Target, a bacterial HEPN domain-containing protein: MNEVVREWIEKAEGDYLTAGREIEITDRPNYDAVCFHAQQCVEKLMKAVLISHGVTPPRTHGLIRLNELVQSARPAWSWPLIDFRVLDRAAVGFRYPGEAADVGEARESLDVATRLREKLLELLSDQQ

Starting antibody Fv, heavy chain (HC) and light chain (LC): VH: EVKLVESEGGLVQPGSSMKFSCTASGFLFFLYDMAWVRQVPGKGLEWVANIDRDGSSTDYLDSLKSRFIISRDNAKNILYLQMSSLKSEDTATYYCAREPFMPSLYYWGQGTTLTVSS VL: DIVMTQSQKFMSTSVGDRVSVTCKASQNIRYKLAWYQQKPGQSPKALIYSANTRISGVPDRFTGSGSGTDFTLTINNVQSEDLAYFCQQFSSSGSTFGGGTKLEIK

A model of the two together, with the target as the first chain:
């Protein structure tokens, strides 16, 4: 495995772990952080997939745009766009005052990220 | 497809040692905590030991701590269980398992049977 | 260690019935509980995780409920292949299991 790809995977796993820990907090959990780190996990894994195919990931970061690039690199890859919209909406929408995720949005974001993480890691394991 | 394949079991005498291996494929082994779980005949499932993803931290069922050693080789994708001073109560089916990270799925091997009989 | 107790080791039922299998944790585990089905000679098969989330492909006749310390697996329309059920907790280092509940189907 390429060392750069391994580093992106490890950083993505750090985001996933952070989201998983934060959603378990009972006293004032930060659900915005859950949504943010769930999105970051998927973003970094998609970038790892692109790098593993010799594609330089773009600096600008919609998951839908990254999905288009992953699909171009792996034509058999297909994933419902609604899941990427869930992750991107939650992460972007909670950066400003007066907007906050609730537990339902945090659970939805983490569930989507969990399913995507499993499949993206499966793609990356094929590159060993 | 996640696949966990335990080494062949066997019949051994009390006081013997034995080592199980579990070969992992279909996932990035080095990212996952791993465990051994056993099922004693006529009893439920009993967690035996776990090991974190890089092998730096291990934990054991208290009664087994002095006799069982869990280890892993991330270069070969193999999980191990070294068992010493075996007793008849260690007779069980032993499962290799990928531990769930929340909210992840728990994956089991097919199991391998150890019989400790005088 | 967190002790998981399934107080009924055996439950008699009939095909088509509704049964509830219970699991009690010795301390609060929130929703960090999984339910498994096991058939003779097979490894455990996961049904439900996070107390109430069904694994993809698991029929909706299986329903998980509860939180904290008291958890229930409800099985609607019991079928002749419904045999043994275990709970498992994930809230600490080292996982622990309930003792299991076996359905005796008439």
């Amino acid at each position: 495995m390429n060392e750069v790809v391994r580093e992106w995977i490890e950083k993505a796993e750090g985001d996933y772990l952070t989201a998983g820990r934060e959603i378990e907090i009972t006293d004032r959990p930060n659900y915005d952080a859950v949504c943010f780190h769930a999105q970051q996990c998927v973003e970094k894994l998609m970038k790892a997939v692109l790098i593993s195919h010799g594609v330089t990931p773009p600096r600008t970061h919609g998951l839908i745009r990254l999905n288009e690039l992953v699909q171009s690199a792996r034509p058999a890859w297909s994933w419902p766009l609604i899941d990427f919209r869930v992750l991107d909406r939650a992460a972007v929408g909670f950066r400003y005052p007066g907007e906050a995720a609730d537990v339902g949005e945090a659970r939805e974001s983490l569930d989507v990220a969990t399913r995507l993480r499993e499949k993206l890691l499966e793609l990356l394991s094929d590159q060993q | 497809e996640v696949k966990l394949v335990e080494s062949e079991g066997g019949l051994v005498q009390p006081g013997s040692s034995m080592k199980f291996s579990c070969t992992a494929s279909g996932f990035l082994f080095f990212l996952y905590d791993m465990a051994w779980v056993r099922q004693v005949p006529g009893k439920g499932l009993e967690w035996v030991a776990n090991i974190d993803r890089d092998g730096s931290s291990t934990d054991y069922l208290d009664s087994l701590k002095s006799r069982f050693i869990i280890s892993r080789d991330n270069a070969k994708n193999i999980l191990y269980l070294q068992m010493s001073s075996l007793k008849s109560e260690d007779t069980a089916t032993y499962y290799c398992a990928r531990e769930p990270f929340m909210p992840s799925l728990y994956y089991w091997g097919q199991g391998t049977t150890l019989t400790v009989s005088s | 260690d967190i002790v998981m107790t399934q107080s009924q080791k055996f439950m008699s039922t009939s095909v088509g019935d509704r049964v509830s299998v219970t699991c009690k944790a010795s301390q609060n585990i929130r929703y960090k509980l999984a339910w498994y089905q096991q058939k003779p000679g097979q490894s455990p098969k996961a049904l439900i995780y996070s107390a109430n989330t069904r694994i993809s492909g698991v029929p909706d006749r299986f329903t998980g409920s509860g939180s904290g310390t008291d958890f229930t697996l409800t099985i609607n329309n019991v079928q002749s292949e419904d045999l043994a059920y275990f709970c498992q907790q994930f809230s600490s280092s080292g996982s622990t299991f309930g003792g299991g509940t076996k359905l005796e189907i008439k």

The site is mostly helical, with nonpolar side chains such as Y16, L17 and L121 among charged ones such as E24, R107 and E118. Antibody residues are marked HC or LC and numbered sequentially along each chain; unmarked residues are the target's. All structures and binding effects here are computed, not measured. Each mutant is compared with the parent, the best design so far.

## HC M102K

HC M102K is predicted to impair binding. In CDR-H3, the methionine packs against G20 and E24, whereas the mutant has no reliable pose. Lysine might seem a partner for E24, but its charge probably suits this close packing poorly.

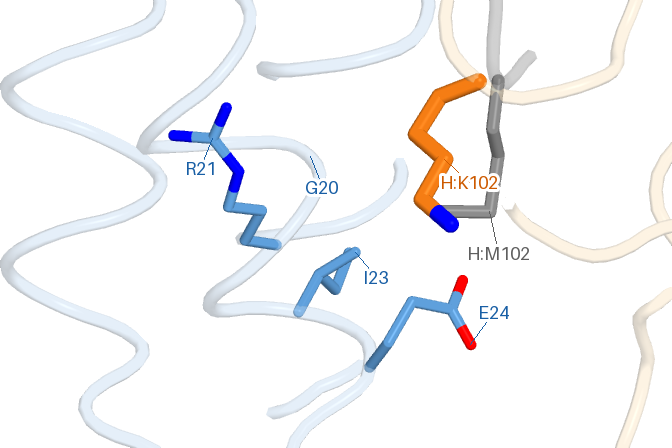
HC M102K near G20, R21, I23 and E24, with the old side chain gray, the new one orange and target residues blue. In every panel, a dashed line is a polar contact in that particular model; the description keeps to bonds found in a majority of the models.

## HC L31K

HC L31K comes out behind in the prediction. This CDR-H1 leucine lies against I9, E13 and L121. The lysine cannot be placed with confidence, but a charge between two aliphatic residues may cost more than E13 can repay.

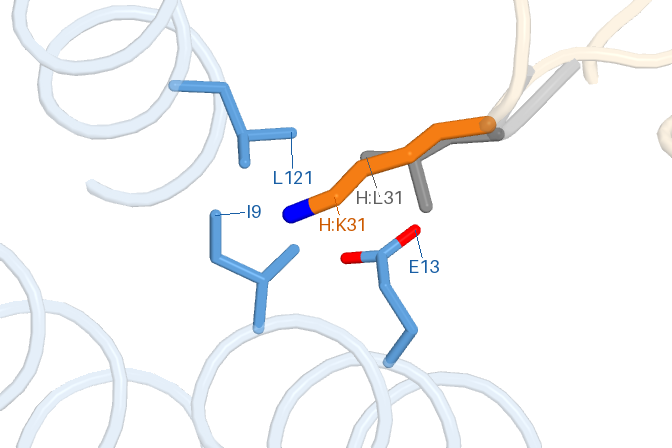
HC L31K overlaid on the parent's pose, beside I9, E13 and L121.

## HC G26D

HC G26D leaves predicted binding essentially unchanged. Glycine and aspartate alike only graze S125, suggesting that this CDR-H1 position is peripheral. Elsewhere, HC M102 trades E24 for Y16 and L110, and HC E1 approaches the like-charged E122. The parent stays.

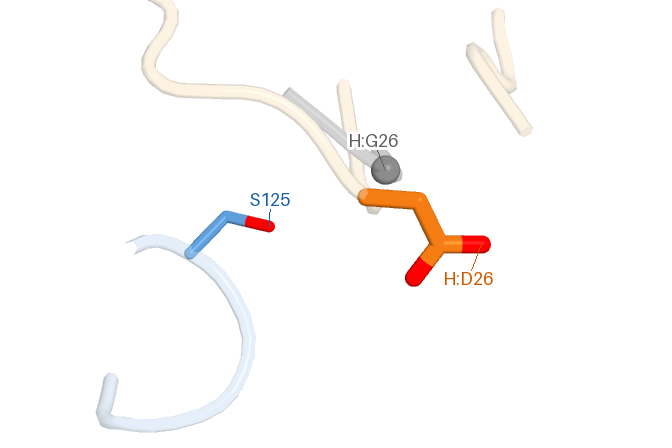
HC G26D beside S125.

## HC M102V/LC Y31E

The pair HC M102V/LC Y31E is expected to reduce affinity, and its pose is uncertain. Valine has less reach than the methionine that meets G20 and E24. In CDR-L1, glutamate replaces a tyrosine that packs on R107 and hydrogen-bonds to E24, potentially setting acid against acid. Either could be responsible.

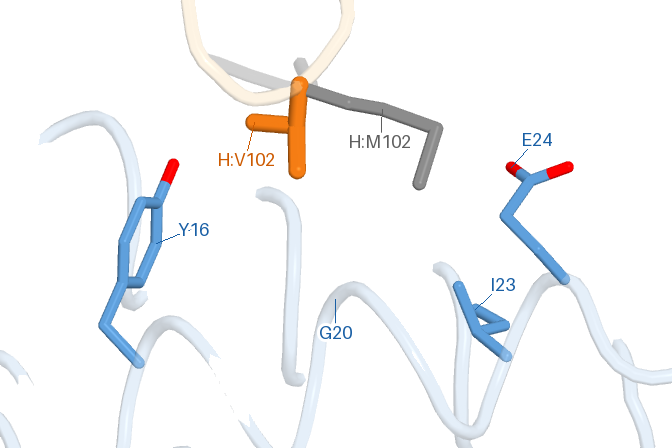
HC M102V with Y16, G20, I23 and E24.

## LC Y49N

With LC Y49N, the design falls behind in the prediction. This framework tyrosine only brushes D111, and the mutant lacks a dependable pose, so the contacts do not explain the loss.

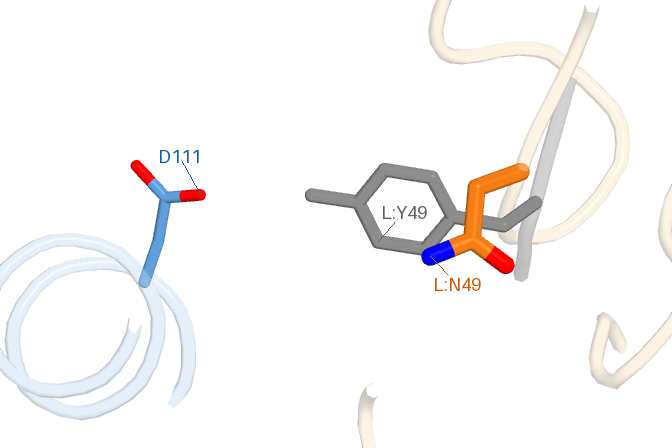
LC Y49N next to D111.

## HC P103I/LC Y31H

HC P103I/LC Y31H is predicted to impair binding. The CDR-H3 proline rests on T114 and may hold the loop's shape, while histidine may not span E24 and R107 as tyrosine does. The mutant's placement is uncertain, and the two effects cannot be separated.

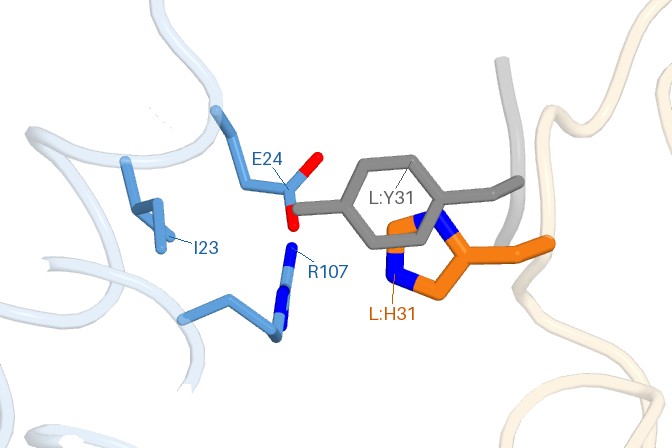
LC Y31H with I23, E24 and R107.

## HC F27W/LC Y31N

Reduced affinity is expected for HC F27W/LC Y31N, which yields no trustworthy pose. Tryptophan enlarges a CDR-H1 residue that scarcely reaches S125. Asparagine can hydrogen-bond, but lacks the tyrosine's reach toward E24 and its ring for R107. Both may contribute.

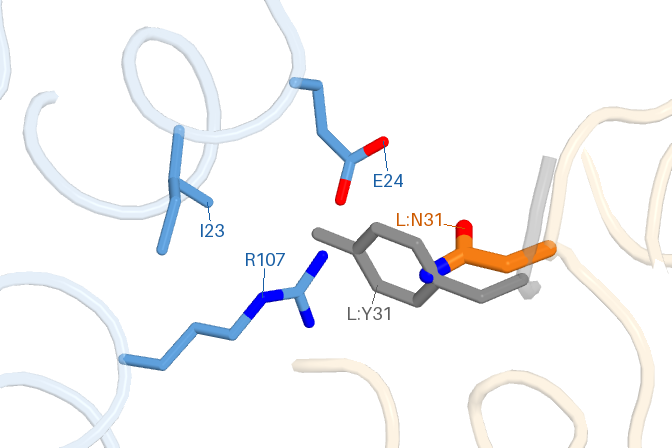
LC Y31N overlaid on the parent's pose, near I23, E24 and R107.

## HC L31Y/R98A

HC L31Y/R98A comes out behind in the prediction, with no convincing binding geometry. Tyrosine may crowd the leucine's place against I9, E13 and L121, while alanine cannot make the salt bridge from CDR-H3 to E118. Neither substitution is tested alone.

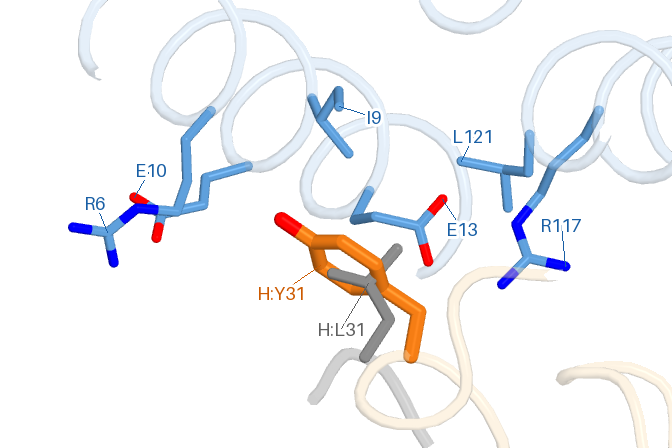
HC L31Y among R6, I9, E10, E13, R117 and L121.

## HC F30N

The single substitution HC F30N is expected to reduce affinity. The CDR-H1 phenylalanine packs on R6, and aromatic faces generally suit arginine. A small amide probably cannot replace that surface, although the mutant's pose is unresolved.

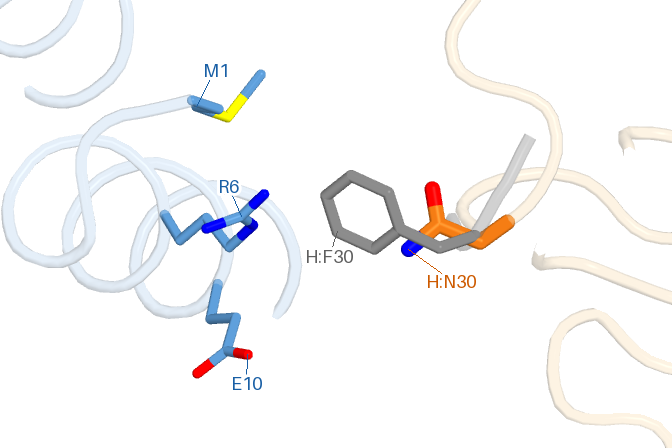
HC F30N near M1, R6 and E10.

## HC Y32R/LC Y31F

Binding is predicted to be impaired by HC Y32R/LC Y31F. The CDR-H1 tyrosine lightly touches R117, E118 and L121, so arginine would meet both like and opposite charge. The LC phenylalanine keeps a ring but lacks the hydroxyl for E24. No reliable pose emerges to distinguish these possibilities.

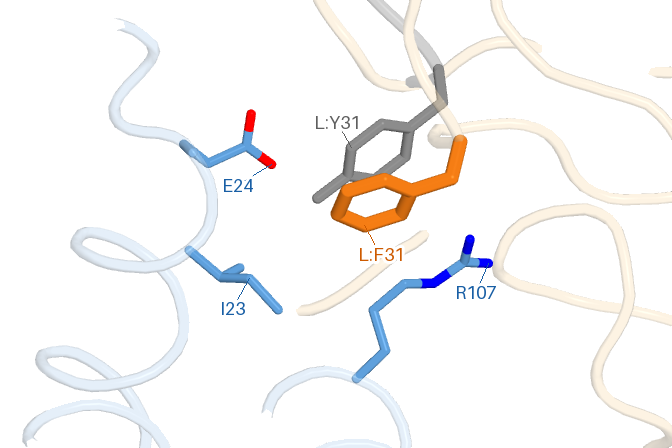
LC Y31F with I23, E24 and R107.

## HC L31V/F101L

HC L31V/F101L is predicted to improve binding and becomes the parent. The valine keeps E13 and L121 but gives up I9, while the CDR-H3 leucine keeps Y16 but gives up L17. HC F30 now packs on M1 and I9. Smaller side chains that stay nonpolar may let the loops settle better, though the gain cannot be assigned to either one.

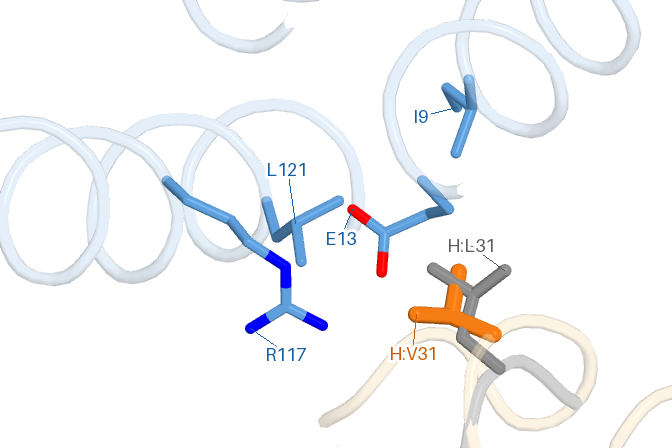
HC L31V with I9, E13, R117 and L121.

## LC T53F

LC T53F comes out far ahead in the prediction and is carried forward. The CDR-L2 threonine makes no lasting contact, whereas phenylalanine packs against R107 and D111. Its ring probably supplies a broad surface where threonine falls short.

The interface also adjusts around it. LC Y49 hydrogen-bonds to D111, LC R30 hydrogen-bonds to the I23 backbone, and HC Y32 packs on L121, while HC F30 lets go of M1 and I9.

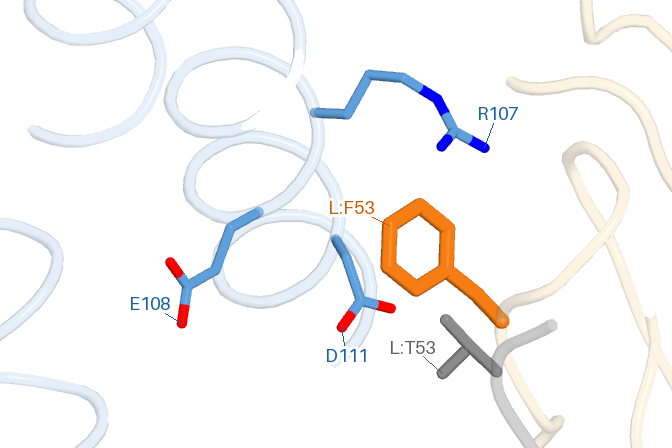
LC T53F near R107, E108 and D111, with the previous binder overlaid on the new pose.

## LC K32F

LC K32F is expected to reduce affinity sharply, so the parent is retained. The CDR-L1 lysine both packs on E24 and forms a salt bridge with it; phenylalanine keeps only the packing. The salt bridge from LC R30 to E24 and the hydrogen bond from LC S50 to R107 also disappear. The lysine's charge seems to anchor a wider polar network.

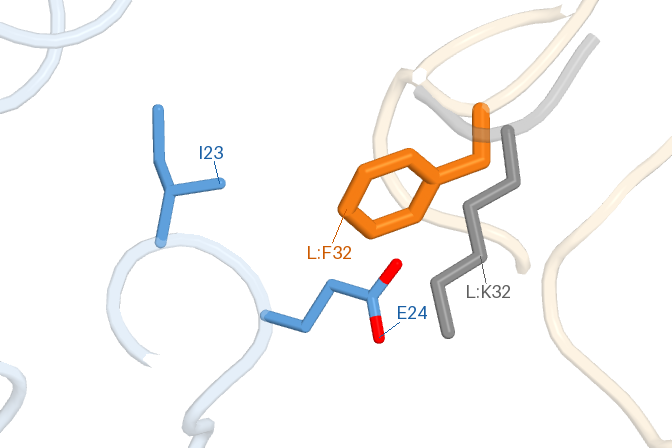
LC K32F beside I23 and E24.

## HC M102L

HC M102L is predicted to improve binding and is kept. In this parent the methionine packs on Y16 and L110; leucine retains both and adds L17 and G20. Elsewhere, HC V2 comes to rest on E122 and HC V31 loses E13. Leucine probably fits this patch by being branched and uncharged, with more reach than valine.

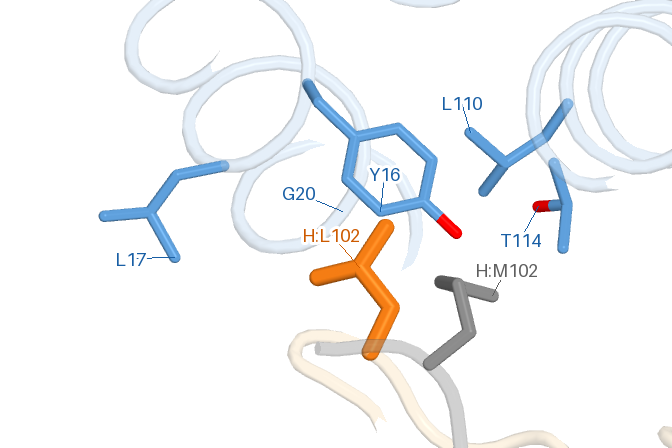
HC M102L with Y16, L17, G20, L110 and T114.

## The resulting design

The best design carries HC L31V/F101L/M102L and LC T53F. It comes out far ahead of the start in the prediction, with a confidently modelled interface.

Final sequences: VH: EVKLVESEGGLVQPGSSMKFSCTASGFLFFVYDMAWVRQVPGKGLEWVANIDRDGSSTDYLDSLKSRFIISRDNAKNILYLQMSSLKSEDTATYYCAREPLLPSLYYWGQGTTLTVSS VL: DIVMTQSQKFMSTSVGDRVSVTCKASQNIRYKLAWYQQKPGQSPKALIYSANFRISGVPDRFTGSGSGTDFTLTINNVQSEDLAYFCQQFSSSGSTFGGGTKLEIK

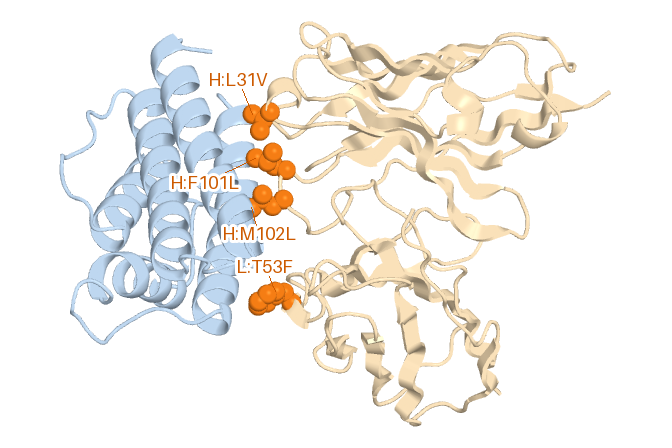
The final complex, with the target pale blue, the binder pale orange and the side chains that differ from the start as orange spheres.

## What this target wants

The predictions favor nonpolar packing on the patch formed by Y16, L17, G20 and L110, supplied by leucines at HC 101 and 102. They favor aromatic rings against the target's arginines: HC F30 on R6, and LC F53 and LC Y31 on R107. At the other end of the site from the LC, HC L28 covers M1, L124 and S125, and HC Y32 covers L121.

Acidic residues take complementary partners in the model, above all LC K32 for E24. HC R98 pairs with E118, HC R53 pairs with E10, and LC Y49 hydrogen-bonds to D111. Small polar residues, LC S50 and LC N52, add hydrogen bonds to R107.

The predictions argue against lysine at HC 31 or 102, asparagine at HC 30 or LC 49, and trading the charge of LC K32 for a ring. A compact nonpolar residue at HC 31 and tyrosine at LC 31 look the safer choices, though HC L31V and every LC Y31 substitution are seen only alongside another change.